# Mutating a minibinder against a DUF3782 protein

The target is a DUF3782 domain-containing protein from Methanospirillum hungatei, possibly just one domain of it.

Target sequence: MDSEKSFRNGLAEILAGTGYSVQNFVTSDTKGVVFGRPAEIDIDVIIKGDRTIVVEIKSSVSKSDVFIFLKKVDFYRQISGKQVDNILMITPYIDDAARDIACQYNIIVCDTLSDIKPSIQKA

Starting binder, 89 residues: MEEIFEFLEKIIKDERDLEQAIEYVEAFYAYVDFVKERREKGDDPDYYKYISEEDFEEMLEDFINDFNDLLGPYGVSEEEVREIMDSIL

Predicted structure:
């Protein structure tokens, strides 16, 4: 069972009636911009009008996961040409060191589903 | 980088350990490339923190420790881990 897919559906329900929509993009990074070798890059985005939030959903987040996410955000900016207004990691578990780094790079971290809507609205 | 992945595929028999090792290499590449871009851009307003040499070295040691923990059981020495990482830098 794909838990990320189930989580995307739950996210869409949480954002229902807010004007935000959840979109998922899977795209080929044939030149290895993100990882240094060809890979499929899976990117979740929350959109309302011109506002774009890049999202990463993980069961746990370490320091390396934060930097991979930052590279994925940069890749999204390059391929979409869009300005990214906020970046968000959704995870029930994040290392203290990873949380500190996320804060330094203005990554919104939500560790419960109930935190997502207030966090997006305050940003 | 293909040479590193070929090496890992040769020495790591466990599929889960191999996937983890590949992820570590990919994470390290992404980190190094991220640091290079920020250093090239300087104090860009869209980037909030210059990464000092001390911060960079601390993160390299964290990556080295992660690699040693995973690869040590397969007979890869710390010196070999450092050589792998140096080839990415």
């Amino acid at each position: 069972m794909d838990s990320e897919k189930s989580f995307r559906n739950g996210l869409a329900e949480i954002l229902a009636g807010t004007g935000y929509s959840v979109q998922n993009f899977v795209t080929s990074d044939t030149k290895g911009v993100v990882f240094g070798r060809p890979a499929e890059i899976d990117i979740d985005v929350i959109i309302k009008g011109d506002r774009t939030i890049v999202v990463e959903i993980k069961s746990s987040v370490s320091k390396s996961d934060v930097f991979i996410f930052l590279k994925k955000v940069d890749f999204y900016r390059q391929i979409s040409g869009k300005q990214v207004d906020n970046i968000l990691m959704i995870t029930p578990y994040i290392d203290d060191a990873a949380r500190d780094i996320a804060c330094q790079y203005n990554i919104i971290v939500c560790d419960t589903l109930s935190d997502i809507k207030p966090s997006i609205q305050k940003a | 980088m293909e040479e590193i992945f070929e090496f890992l595929e040769k020495i790591i028999k466990d599929e889960r350990d191999l996937e983890q090792a590949i992820e570590y290499v990919e994470a390290f590449y992404a980190y190094v490339d991220f640091v290079k871009e920020r250093r090239e851009k300087g104090d860009d307003p869209d980037y909030y923190k210059y990464i000092s040499e001390e911060d960079f070295e601390e993160m390299l040691e964290d990556f080295i420790n992660d690699f040693n923990d995973l690869l040590g059981p397969y007979g890869v020495s710390e010196e070999e881990v450092r050589e792998i990482m140096d080839s990415i830098l």

The site includes a target loop, Gly32 to Arg37, and a helical face where hydrophobic Phe67, Ile68, Leu70 and Tyr105 lie among charged Lys63, Asp65, Lys71 and Asp74. The binder meets it mainly with helix 2, helped by its N-terminus, helix 3 and a loop.

All structures and binding effects here come from computation, not experiment. Each variant adds several binder mutations to the parent, the best design so far, so individual explanations are inferences.

## Glu26 to Leu, Phe34 to Gln

Relative to the parent, this variant is predicted to bind worse, and it cannot be placed reliably on the target. In the parent, Glu26 forms a salt bridge with target Arg37, while Phe34 rests against target Phe67, Leu70 and Tyr105. Leucine cannot pair with a charge, and polar glutamine likely suits that hydrophobic patch poorly.

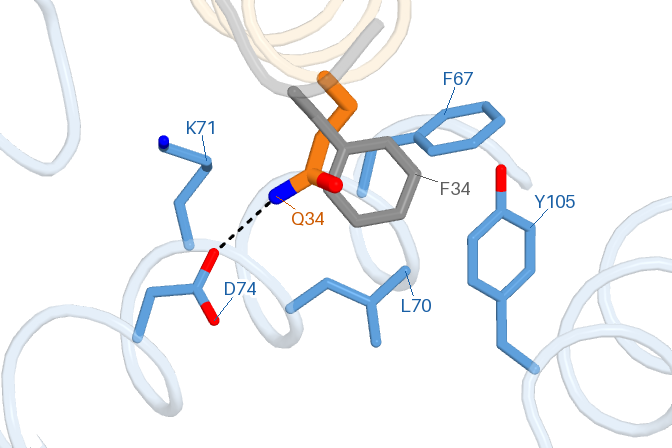
Phe34 to Gln near target Phe67, Leu70 and Tyr105, with the old side chain gray, the new one orange and target residues blue. Each close-up shows one of several predicted models, with close polar atoms joined by dashes; only those that persist from model to model count as bonds in the text.

## Phe5 to Tyr, Tyr29 to Ser

When you put these in, predicted affinity falls and no dependable binding mode emerges. The parent's Phe5 touches target Arg37, and its Tyr29 lies along target Val34, Phe35 and Gly36. Serine is probably too small to cover that loop.

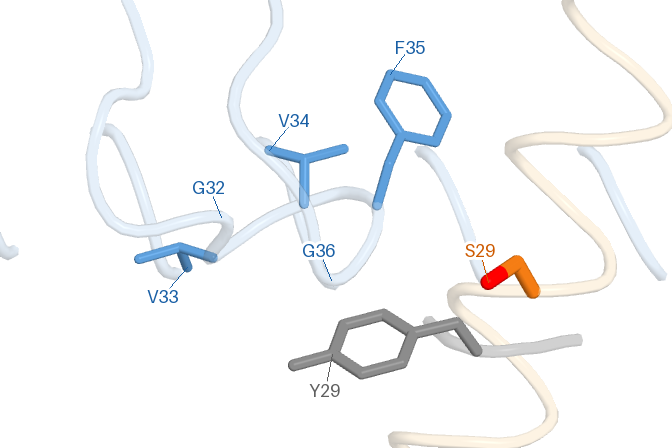
Tyr29 to Ser beside the target loop from Gly32 to Gly36.

## Met1 to Gln, Glu26 to Trp, Tyr29 to His

The computed binding verdict is unfavorable, with the binder's position uncertain. All three original residues contact the target loop: Met1 at Gly36, Glu26 at Phe35 and Arg37, and Tyr29 from Val34 to Gly36. Losing the acid while reshaping its neighbors may spoil that fit.

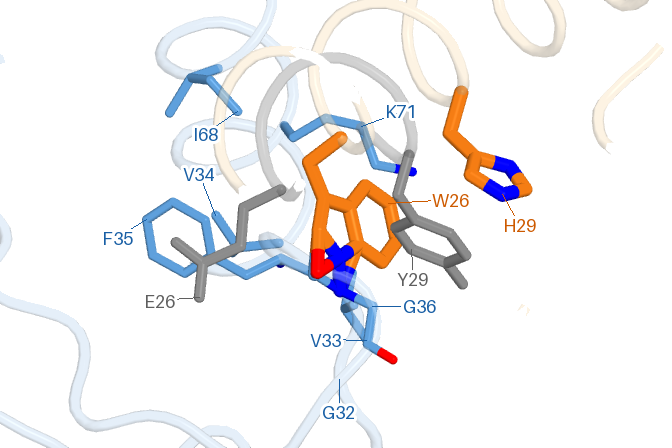
Glu26 to Trp and Tyr29 to His near target Val34, Phe35, Gly36 and Ile68.

## Ala27 to His, Ala30 to Glu

With this pair, the binder is predicted to hold the target less firmly, and its docking is unresolved. Both parent alanines sit against the target helix, Ala27 at Ser64 and Ile68, and Ala30 at Ile68 and Lys71. There may be no room for larger side chains.

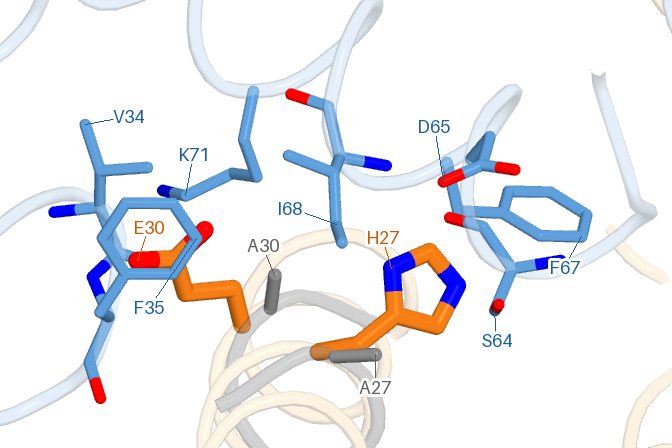
Ala27 to His and Ala30 to Glu, overlaid on the parent's pose, near target Ser64, Ile68 and Lys71.

## Ala27 to Val, Asp33 to Ile, Arg38 to Lys, Ile51 to Phe

On predicted binding, the advantage goes to the parent, and the variant has no trustworthy placement. Valine may crowd the space at Ala27, and isoleucine removes Asp33's polar interaction with target Lys71. The parent's Arg38 and Ile51 only graze target Tyr105.

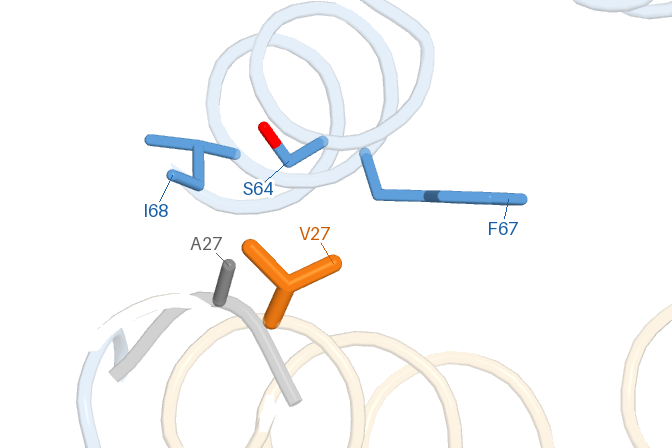
Ala27 to Val near target Ser64, Phe67 and Ile68.

## Phe34 to Ile, Lys49 to Tyr

When these are introduced, modelled binding is essentially unchanged, so the parent stays. Ile34 keeps target Leu70 and Tyr105 and trades Phe67 for Lys71, while binder Ala30 picks up Phe67. Tyr49 gives up the lysine's hydrogen bond to target Gln104. Together with the glutamine variant, this suggests position 34 needs a hydrophobic group, though not necessarily a ring.

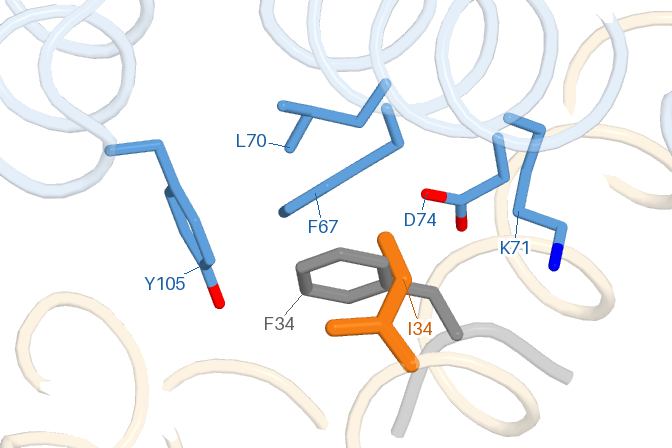
Phe34 to Ile among target Phe67, Leu70, Lys71 and Tyr105.

## Phe5 to Ile, Tyr31 to Phe, Glu57 to Asp, Met59 to His

This variant is predicted to bind better and becomes the parent. His59 keeps methionine's contact with target Phe67, reaches target Ile101 and hydrogen-bonds to target Lys63, plausibly because its ring offers both a flat face and polar nitrogens. Ile5 and Phe31 retain their partners, target Arg37 and Phe67. Position 57 makes no lasting contact in either form.

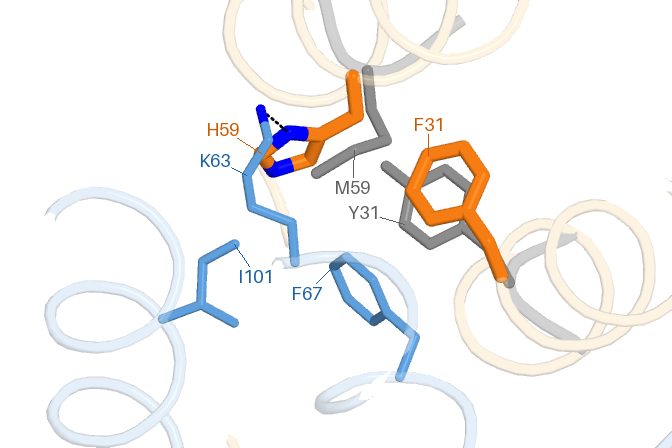
Met59 to His and Tyr31 to Phe near target Lys63, Phe67 and Ile101.

## Ala27 to Gly, Ile51 to Val, Asp55 to Lys

Predicted affinity rises, and all three carry forward. Gly27 and Val51 only brush the target, where their predecessors leaned on target Ile68 and Tyr105, and Lys55 just reaches target Gln104. The new interactions are elsewhere: binder Ala30 meets target Phe67, and binder Tyr50 contacts target Gln104 with a backbone hydrogen bond. Although binder Tyr47 loses target Arg77, smaller side chains may let the surfaces settle together.

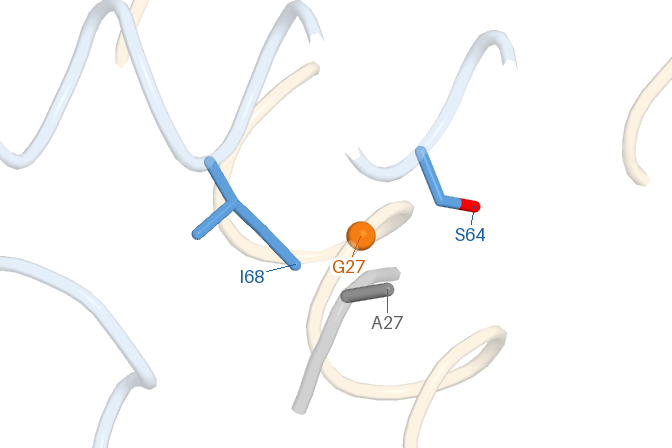
Ala27 to Gly beside target Ser64 and Ile68.

## Glu23 to Lys, Ile64 to Leu

The computed verdict is favorable, making this the new parent. Glu23 sits near target Asp65, acid against acid, and lysine turns that likely repulsion into a salt bridge. Binder Asp66 also gains a salt bridge with target Lys63. Position 64 makes no persistent target contact, so the charge reversal is the likelier cause.

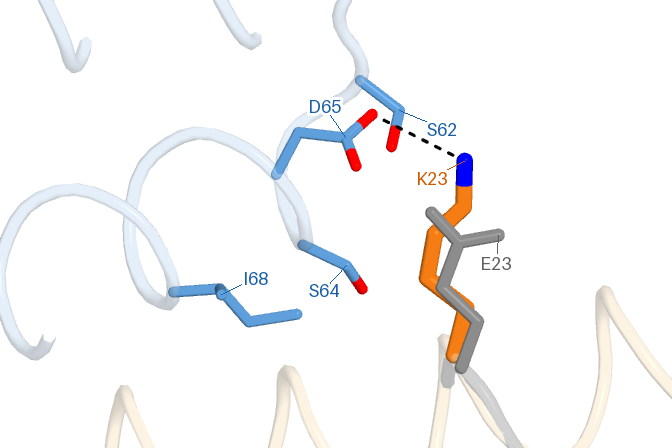
Glu23 to Lys near target Ser64, Asp65 and Ile68.

## Glu2 to Ile, Glu26 to Phe

The binder is predicted to hold on much less firmly, with no credible docked structure. The parent's Glu2 only skims target Arg37 and Pro38, whereas Glu26 supplies the salt bridge to Arg37. Leucine, tryptophan and phenylalanine at 26 all accompany predicted losses, which points to the acid mattering.

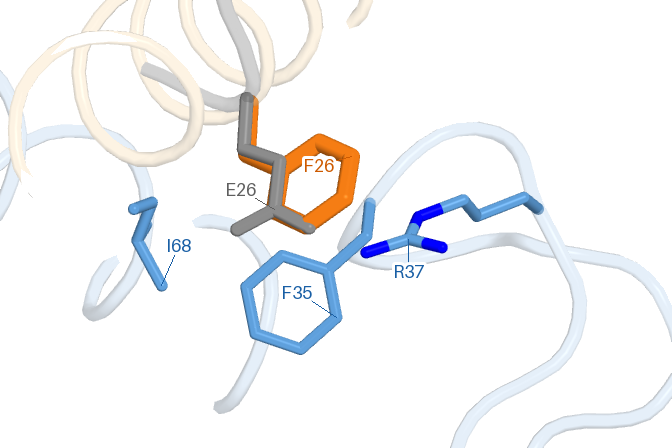
Glu26 to Phe, overlaid on the parent's pose, near target Phe35, Arg37 and Ile68.

## Met1 to Phe, Asp33 to Glu

In modelled binding, the parent has a large advantage. Met1 nestles against target Gly36 and Arg37, but the stiffer phenylalanine hardly reaches them. Glu33 still touches target Lys71 but loses aspartate's salt bridge, perhaps because the extra carbon misplaces the carboxylate.

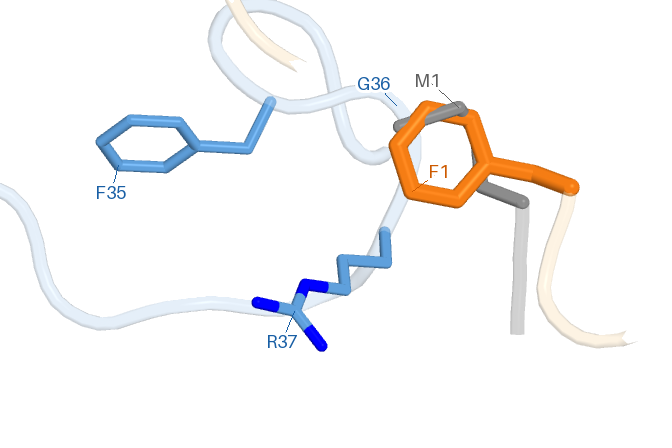
Met1 to Phe near target Phe35, Gly36 and Arg37.

## Met1 to Tyr, Phe31 to Ile

Predicted binding is greatly weakened, and the binder's placement becomes unreliable. Tyrosine puts another ring where flexible methionine fits target Gly36 and Arg37. Branched isoleucine may also be a poor substitute for Phe31's ring against target Phe67.

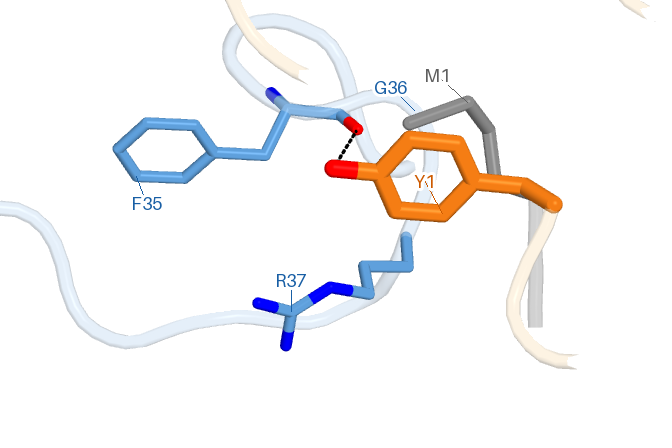
Met1 to Tyr near target Phe35, Gly36 and Arg37.

## Asp33 to Thr, Asp62 to Ser

Compared with the parent, this variant is expected to bind better, and both mutations are kept. Two salt bridges become hydrogen bonds: Thr33 to target Lys71, and Ser62 to target Lys63, which it also rests against. Binder Glu37 and Asp66 still pair with those lysines, so short hydroxyl side chains may serve at a lower desolvation cost than additional acids.

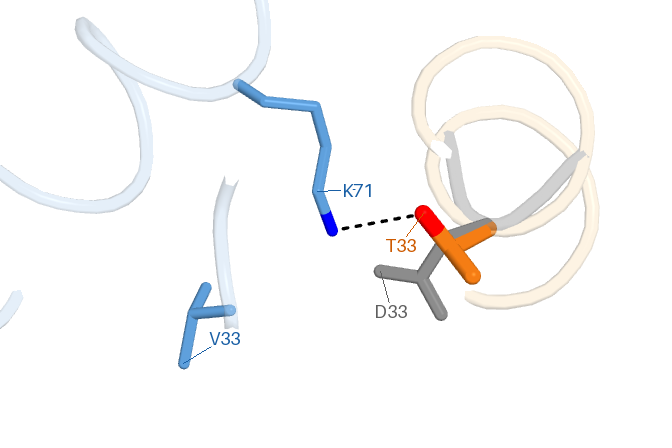
Asp33 to Thr near target Val33 and Lys71.

## Glu2 to Asp, Lys23 to Arg, Ala30 to Pro, Phe63 to His

Predicted affinity falls sharply. Arg23 keeps the salt bridge to target Asp65 but loses lysine's close fit and backbone hydrogen bond with target Ser64. Pro30 loses target Phe67 and may distort helix 2. His63 abandons phenylalanine's contacts with target Lys63 and Phe67, while position 2 stays clear of the target.

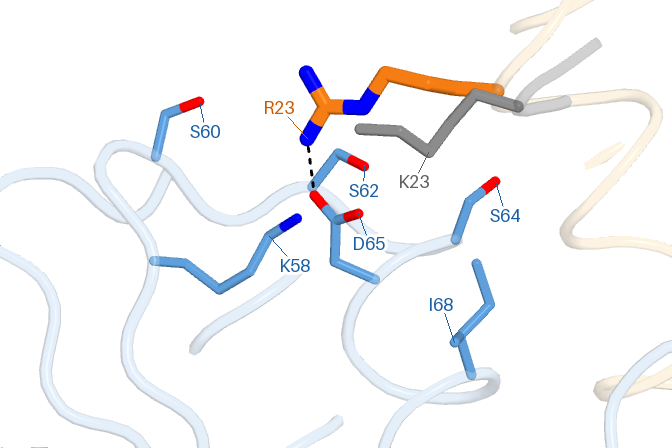
Lys23 to Arg near target Lys58, Ser64 and Asp65.

## Ile5 to Phe, Phe31 to Trp, Glu37 to Ala

Here the computed verdict is unfavorable. Phe5 and Trp31 keep the contacts with target Arg37 and Phe67. Ala37 loses glutamate's salt bridge to target Lys71, which may outweigh relief from the nearby negative charge of target Asp74. Binder Tyr50 also loses its backbone hydrogen bond to target Tyr105.

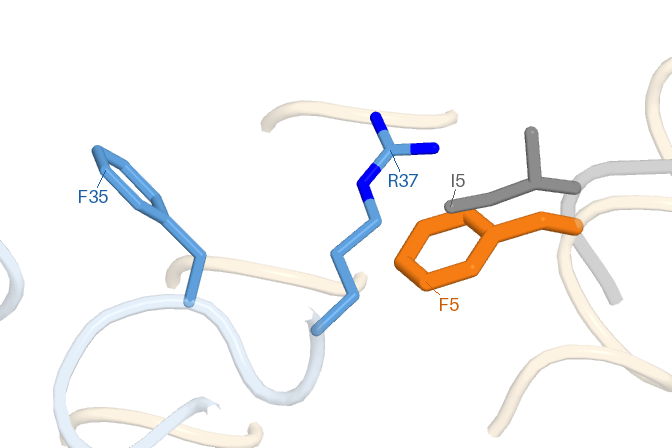
Ile5 to Phe near target Phe35 and Arg37.

## Tyr24 to Phe, Tyr29 to Phe, Arg38 to Phe, Asp66 to Leu

The binder is expected to hold the target far less firmly, and no reliable complex emerges. Two parent salt bridges become impossible: Arg38 with target Asp74, and Asp66 with target Lys63. Tyr29 on the target loop and Tyr24, which grazes target Ser64, lose only hydroxyls, whose role the contacts don't reveal.

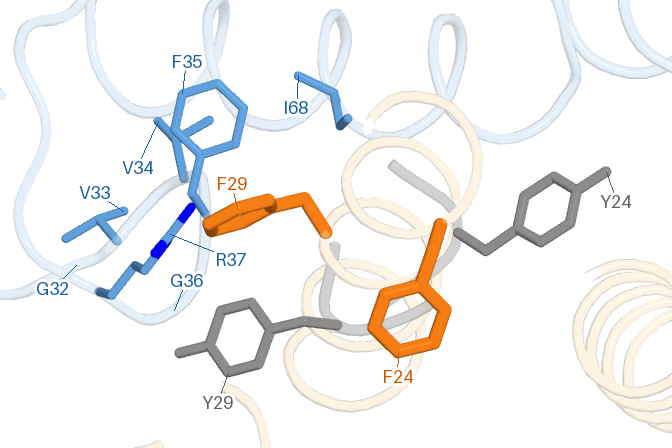
Tyr29 to Phe and Tyr24 to Phe, overlaid on the parent's pose, with target Val34, Phe35, Gly36 and Ile68.

## What this target wants from a binder

The best design is the variant that introduces Thr33 and Ser62. It also carries Ile5, Lys23, Gly27, Phe31, Val51, Lys55, Asp57, His59 and Leu64. Its interface is modelled with confidence, and it is predicted to bind far better than the start.

Final sequence: MEEIIEFLEKIIKDERDLEQAIKYVEGFYAFVTFVKERREKGDDPDYYKYVSEEKFDEHLESFLNDFNDLLGPYGVSEEEVREIMDSIL

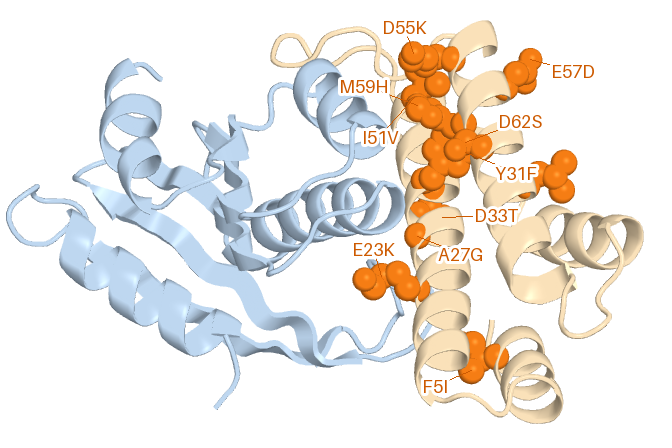
The final complex, with the target pale blue, the binder pale orange and side chains that differ from the start as orange spheres.

Against the target's hydrophobic face, the predictions favor small binder residues at 27 and 30, phenylalanine at 31 and 63, a hydrophobic side chain at 34, and histidine at 59. Along the target loop, they favor Met1, Ile5, Tyr29 and especially Glu26, paired with target Arg37.

Around that core, they favor matched charges: binder Lys23 with target Asp65, binder Glu37 with target Lys71, binder Arg38 with target Asp74, and binder Asp66 with target Lys63. Short hydroxyl side chains at 33 and 62 complete the contacts with those target lysines.

The predictions argue against bulk at 27 or 30, proline in helix 2, rings at position 1, an acid facing target Asp65, and hydrophobic replacements for the charged partners. Since no mutation is tested alone, trust the recurring patterns most.